Scientist: The target is the sporulation transcriptional regulator SpoIIID: MKDYIEERVIEISNYIIETGATVRDAAKVFKVSKSTVHKDVSERLLKINPTLWKEVKKVLEQNKAERHIRGGRATRNKYKAKRQEEINRIKAE

The starting nanobody, numbered sequentially along its chain, is: QVQLQESGGGLVQPGGSLRLSCAASGFSFSSSSMYWVRQAPEKGLEWVSTIYTRADPPYYKDSVKGRFTVSRDNAKNTLYLQMNSLKPEDAAQYYCAKNVIIYSGGRVEADSRGQGTQVTVSS

Predicted structure:
Amino acid sequence: MKDYIEERVIEISNYIIETGATVRDAAKVFKVSKSTVHKDVSERLLKINPTLWKEVKKVLEQNKAERHIRGGRATRNKYKAKRQEEINRIKAE
Amino acid sequence: QVQLQESGGGLVQPGGSLRLSCAASGFSFSSSSMYWVRQAPEKGLEWVSTIYTRADPPYYKDSVKGRFTVSRDNAKNTLYLQMNSLKPEDAAQYYCAKNVIIYSGGRVEADSRGQGTQVTVSS
């Protein structure tokens, strides 16, 4: 029942942690939509395991920064994006 | 009910090889990502390798890349780990697992695992 959704959430999370995958990459691998992956690793993962949610969020933030600077690594753009997401998370608390 | 049974461990010399097997039942093996994890004495559980349902290739802890190969036979519900060029630091109890949580740095939590099989590498 709901156990298979929790399993999928954790499997997608592990995949992102292990490989550094994007949401799009994970959606292809797990044969679900990008919106399903996003919901899995945001809302659902936060409810299941907040510690893992933080780690997955770091990877996804790095991917956003690297997409902007293809081949580049953590830069000042990464810090700007991370700052905005931290503000949003604080408001959600 | 998930059941996992590891076998194929043993004592080898450095540079030797072992092939671990994991018999699985009680869940849909072919639709589950499967993991190998290990635990050395007085240490926590450590991730070794993952084989995904649809991802290619499997993924490995850096220290075992090129030496270990994970594979699966969905018709036999069996997971394998071929371990070559074994080193003393590979000595551990090896578990196959389902529902593994992997944290940065390779630390894991694995509630659905078997009894394990011991790999000992003597010098």

Colleague: All structures and binding effects here are computed, not measured.

Scientist: The binder's Ala55, in CDR2, rests against target Val29. Is the A55V mutant worse at binding than the starting design?

Colleague: No, they're predicted to be comparable. Valine meets the same Val29, so its extra bulk seems to add little. Ala55 stays.

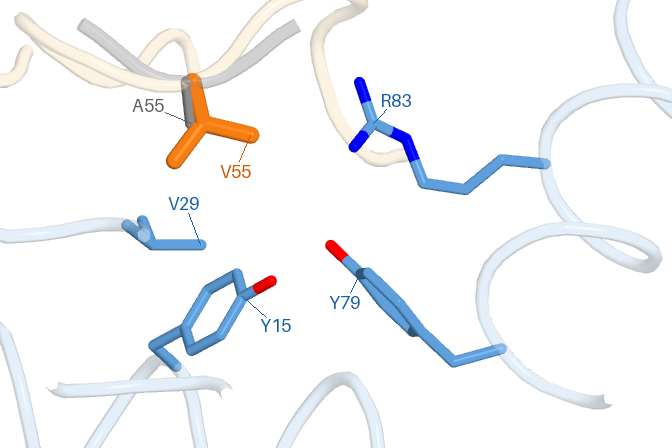
A55V, with the old side chain gray, the new one orange, and target Tyr15, Val29, Tyr79 and Arg83 blue. Only one of the repeated predictions is pictured each time, with dashes for its possible hydrogen bonds; some don't hold up in repeat predictions, and the text doesn't count them.

Scientist: Thr50 in CDR2 hydrogen-bonds to target Glu18. Is T50Y harmful or helpful to the complex?

Colleague: Helpful in the prediction, making this mutant the current lead. Tyrosine only grazes target Tyr15 and Glu18, and binder Tyr52 loses its contact with Tyr15, so the contacts don't explain the gain.

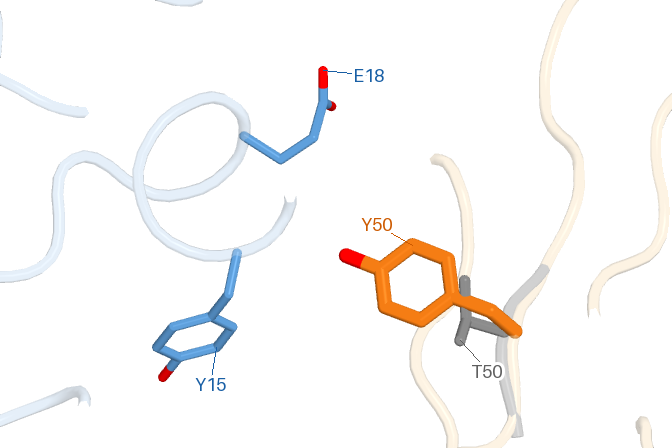
T50Y beside target Tyr15 and Glu18.

Scientist: Tyr35 in CDR1 hydrogen-bonds to target Asn14. Does Y35V weaken or strengthen binding?

Colleague: It greatly weakens predicted binding, so Tyr35 stays. No reliable bound arrangement emerges. Valine is short and has no hydroxyl, so it probably cannot replace the link to Asn14.

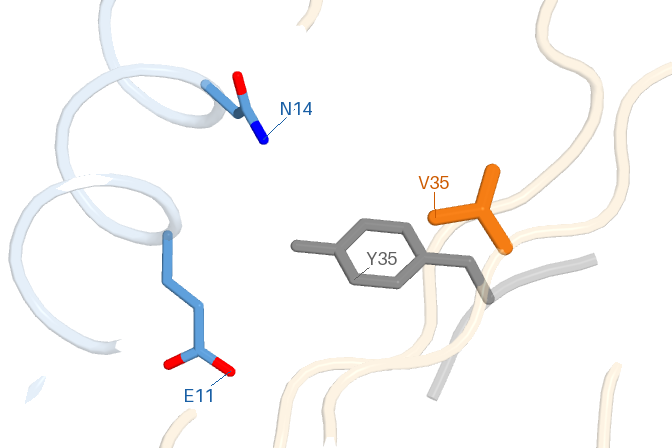
Y35V with target Glu11 and Asn14.

Scientist: Arg54 in CDR2 lies against target Arg8 and forms a salt bridge with Glu11. Would R54W tighten or loosen the grip?

Colleague: Tighten it, as modelled, and this becomes the current lead. Trp54 contacts target Phe30 and makes a backbone hydrogen bond with Lys31. Binder Tyr103 gains a backbone bond with target Arg83, and binder Ser104 settles against Glu55, while binder Ser33 stops packing against Glu11. The benefit may come as much from removing arginine as from adding the ring.

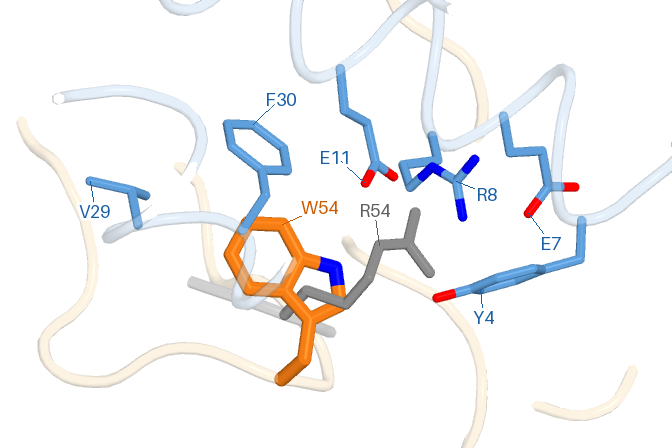
R54W among target Arg8, Glu11, Val29 and Phe30.

Scientist: W54E puts an acid in place of that tryptophan beside target Phe30 and Lys31. Is this mutant worse at binding than the current lead?

Colleague: Yes, it's predicted to be far worse, and Trp54 stays. The binder can't be placed with confidence. Repulsion from nearby target Glu11 is one possible cause.

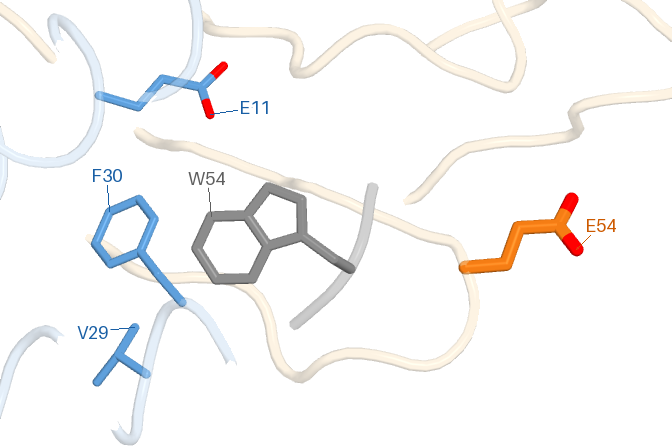
W54E overlaid on the earlier pose, with target Glu11, Val29 and Phe30.

Scientist: W54H offers a smaller, polar ring where Trp54 meets target Phe30. Is that harmful or helpful?

Colleague: Very harmful, by the prediction, so it's dropped. His54 lies against target Tyr4, Glu7, Arg8 and Glu11, hydrogen-bonding to the last. Binder Ser33 and Thr53 gain hydrogen bonds too, but binder Lys98 loses its salt bridge with target Glu7. The new bonds may not repay that loss and the cost of stripping water from polar groups.

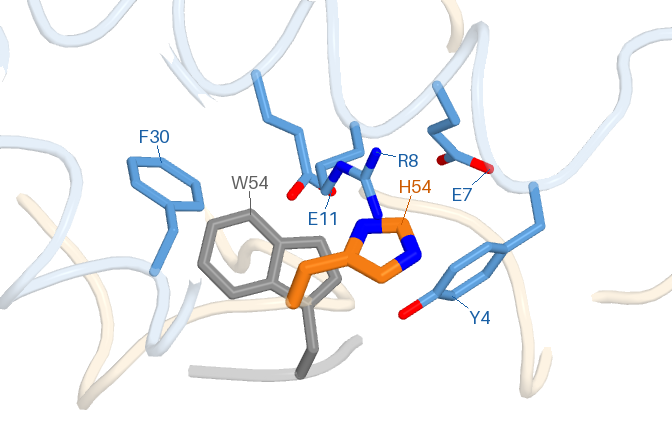
W54H with target Tyr4, Glu7, Arg8, Glu11 and Phe30.

Scientist: Ser104 in CDR3 touches target Glu55, with both side-chain and backbone hydrogen bonds. Does S104N weaken or strengthen binding?

Colleague: It weakens computed binding and isn't kept. Asparagine reaches target Ile17 and bonds to Tyr79 and Arg83, but gives up the side-chain bond to Glu55. Binder Tyr103 also comes away from target Thr51. Those losses plausibly outweigh the additions.

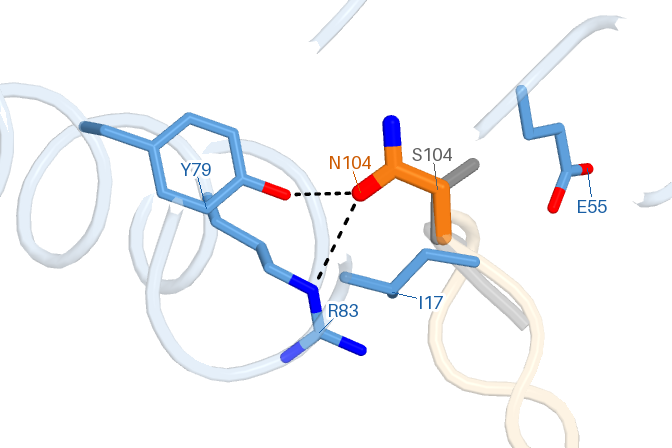
S104N beside target Ile17, Glu55, Tyr79 and Arg83.

Scientist: Would S104Y, replacing the same serine at target Glu55, tighten or loosen the grip?

Colleague: It's expected to tighten it, and the mutant becomes the current lead. Tyr104 has backbone hydrogen bonds with target Glu55 and Arg83 and nestles against both, plus Tyr79 and Glu86. A broad ring probably covers helical surface that serine cannot reach.

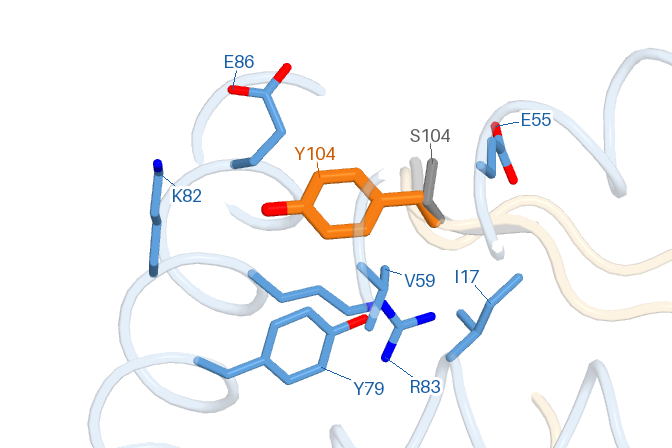
S104Y among target Glu55, Tyr79, Arg83 and Glu86.

Scientist: Ile101 in CDR3 sits against target Leu52. Is the I101D mutant worse at binding than the current lead?

Colleague: Yes, far worse in the prediction, so Ile101 stays. The binder docks differently, with Asp101 forming salt bridges to target Arg8 and Arg44 while close to the like-charged Asp40. Burying a charge against Leu52 would be costly, which may explain the move.

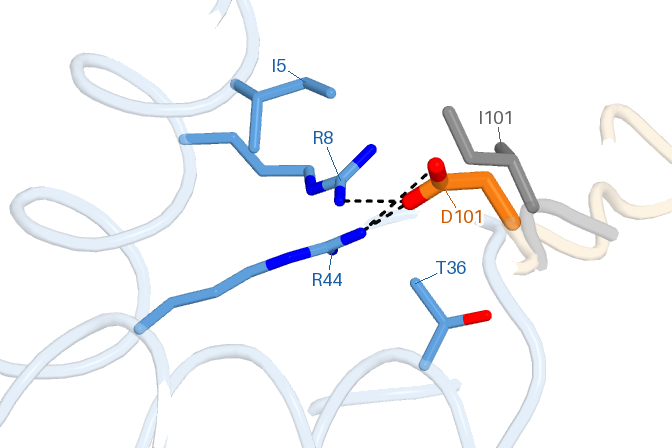
I101D in the new pose, with target Ile5, Arg8, Thr36 and Arg44.

Scientist: Tyr103 in CDR3 contacts target Thr51, Leu52 and Glu55, hydrogen-bonds to Asn49, and has that backbone bond with Arg83. Is Y103R harmful or helpful?

Colleague: Severely harmful, as computed, and the current lead stands. There is no trustworthy pose to inspect, but a flexible, charged chain may be a poor substitute for a ring beside Leu52.

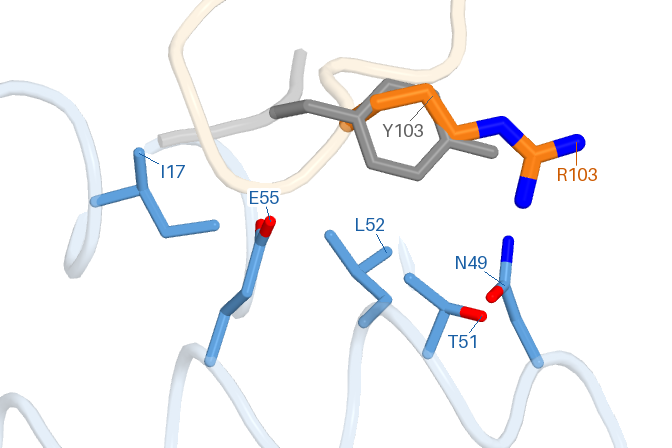
Y103R overlaid on the earlier pose, with target Asn49, Thr51, Leu52 and Glu55.

Scientist: Asp56 in CDR2 just brushes target Lys31. Does D56E weaken or strengthen binding?

Colleague: Neither; predicted binding is steady. The longer acid finds no lasting partner, suggesting that this position contributes little. Asp56 stays.

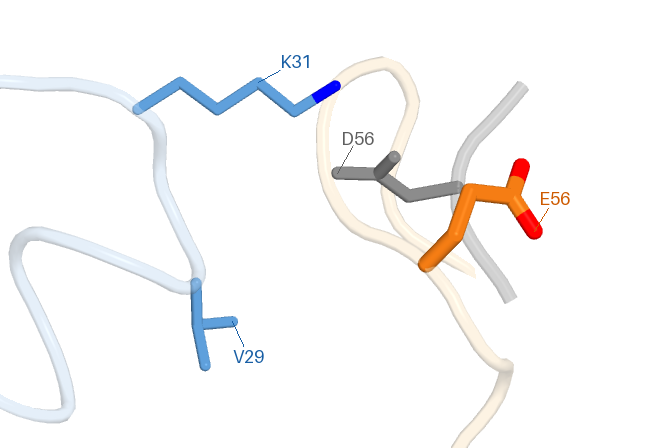
D56E near target Val29 and Lys31.

Scientist: W54G removes the binder side chain that leans on target Phe30. Would it tighten or loosen the grip?

Colleague: Neither, the prediction suggests, and Trp54 is retained. Glycine makes no consistent contact, while binder Tyr52 trades target Glu11 for Val29. The tryptophan ring therefore looks dispensable. Avoiding arginine, glutamate and histidine here may matter more than filling the space.

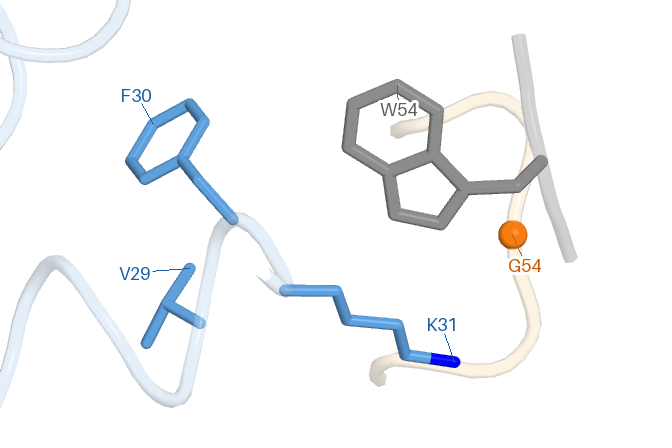
W54G with target Val29, Phe30 and Lys31.

Scientist: Y103H changes the binder ring that meets target Asn49, Thr51, Leu52 and Glu55. Is this mutant worse at binding than the current lead?

Colleague: No, they're modelled as comparable, so Tyr103 stays. Histidine loses the first three contacts, but touches and hydrogen-bonds to Glu55 and keeps the backbone bond with target Arg83. Binder Tyr104 also reaches target Val59. A smaller ring apparently suffices with those compensations.

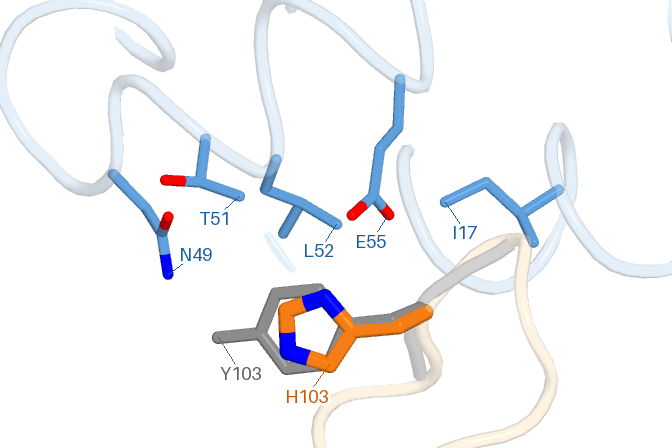
Y103H beside target Asn49, Thr51, Leu52 and Glu55.

Scientist: Binder Tyr104 lies against target Glu55, Tyr79, Arg83 and Glu86. Is Y104Q harmful or helpful?

Colleague: Harmful, according to the prediction, and it's set aside. Glutamine touches target Ile17 and Glu55 and hydrogen-bonds to Tyr79, but loses Arg83 and Glu86. An amide seems unable to match the ring's broad packing.

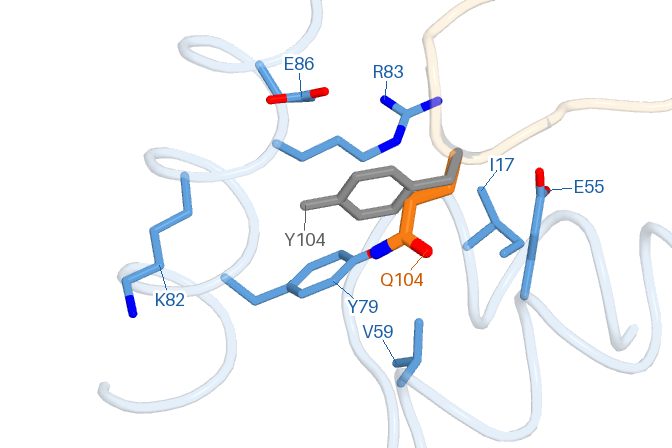
Y104Q with target Ile17, Glu55, Tyr79, Arg83 and Glu86.

Scientist: Two of that tyrosine's target neighbours, Glu55 and Glu86, are acidic. Does Y104R weaken or strengthen binding?

Colleague: It weakens modelled binding, so Tyr104 remains. Arginine keeps both backbone bonds and forms a salt bridge with Glu86, but loses target Tyr79 and approaches the positive Lys58. Binder Tyr103 also loses contact with Glu55. Repulsion and poorer packing probably outweigh the bridge.

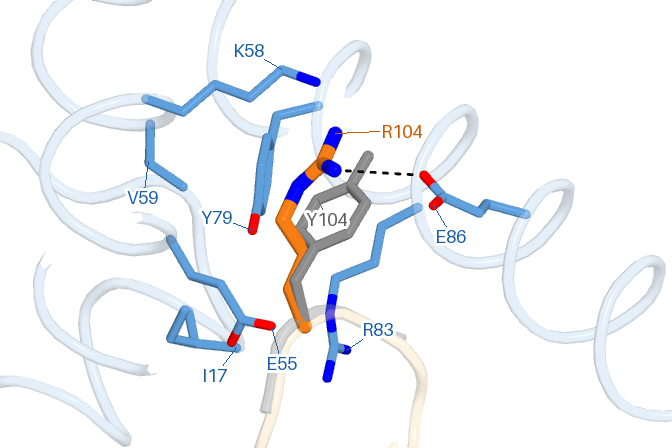
Y104R among target Glu55, Lys58, Tyr79, Arg83 and Glu86.

Scientist: Tyr52 in CDR2 touches target Glu11 and Phe30. Would Y52I tighten or loosen the grip?

Colleague: Likely neither, as computed, and Tyr52 stays. Isoleucine keeps the Phe30 contact, and binder Ser33 packs against Glu11 instead. Binder Tyr104 gains target Val59, while binder Tyr59 loses target Tyr15. A nonpolar surface beside Phe30 may be enough.

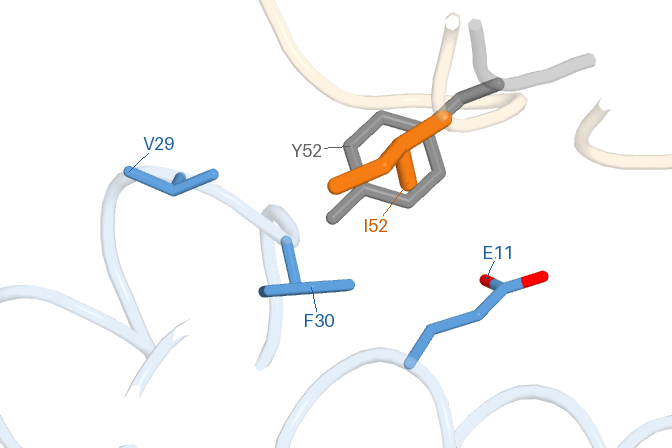
Y52I beside target Glu11, Val29 and Phe30.

Scientist: Y35L puts leucine where the binder's tyrosine hydrogen-bonds to target Asn14. Is this mutant worse at binding than the current lead?

Colleague: Yes, it's predicted to be much worse, and it's discarded. As with valine, no dependable complex appears. Hydrophobic bulk alone seems insufficient, though neither replacement separates losing the hydroxyl from losing the ring.

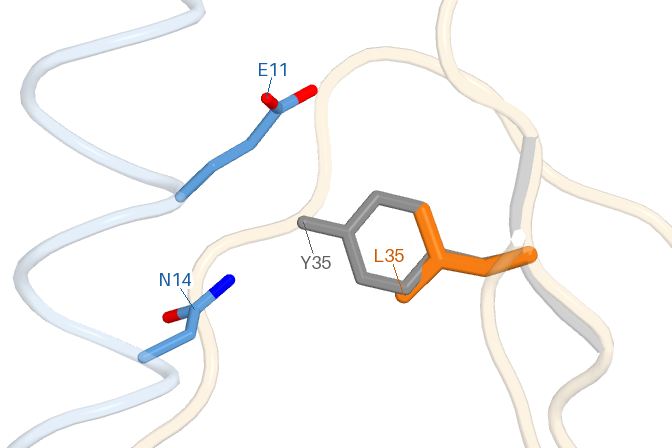
Y35L overlaid on the earlier pose, with target Glu11 and Asn14.

Scientist: Ser32 in CDR1 has no persistent contact with the target. Is S32N harmful or helpful?

Colleague: Neither; it's roughly neutral in the prediction. Asparagine only skims target Glu7, probably too lightly to matter. Ser32 stays.

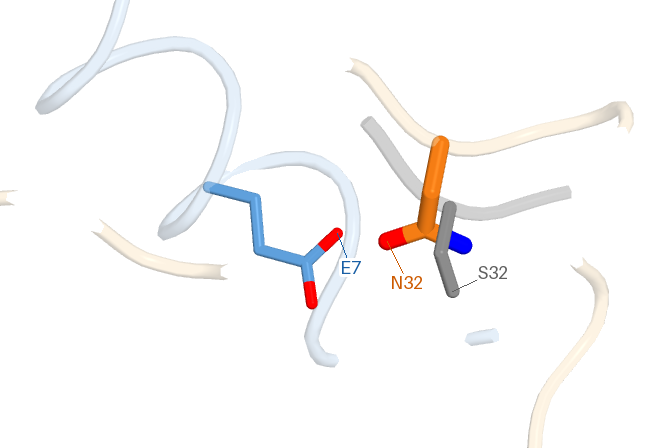
S32N near target Glu7.

Scientist: Which design comes out best overall?

Colleague: The T50Y/R54W/S104Y mutant, predicted to bind far better than the start, with a confidently modelled interface: QVQLQESGGGLVQPGGSLRLSCAASGFSFSSSSMYWVRQAPEKGLEWVSYIYTWADPPYYKDSVKGRFTVSRDNAKNTLYLQMNSLKPEDAAQYYCAKNVIIYYGGRVEADSRGQGTQVTVSS

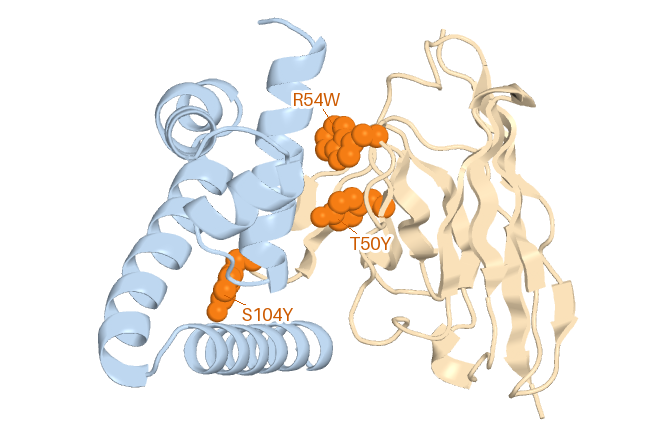
The whole final complex, with the target pale blue, the binder pale orange and the T50Y/R54W/S104Y side chains as orange spheres.

Scientist: So what does this target want from a binder?

Colleague: The predictions favor an interface built around target Asn14, held by a hydrogen bond from binder Tyr35 and backbone bonds from Val100 and Ile102. In CDR3 they favor hydrophobic Ile101 against target Leu52, a tyrosine or histidine ring at 103, and tyrosine at 104 spanning target Glu55, Tyr79, Arg83 and Glu86.

In CDR2, tyrosine is preferred to threonine at 50, for unclear reasons. Position 52 accepts tyrosine or isoleucine, and 54 tryptophan or glycine. Modest replacements at binder positions 32, 55 and 56 change little.

The predictions disfavor valine or leucine at binder position 35, charged residues or histidine at 54, aspartate at 101, arginine at 103, and amides or arginine at 104. Although this target is rich in charges, an added salt bridge or hydrogen bond often fails to make up for lost packing.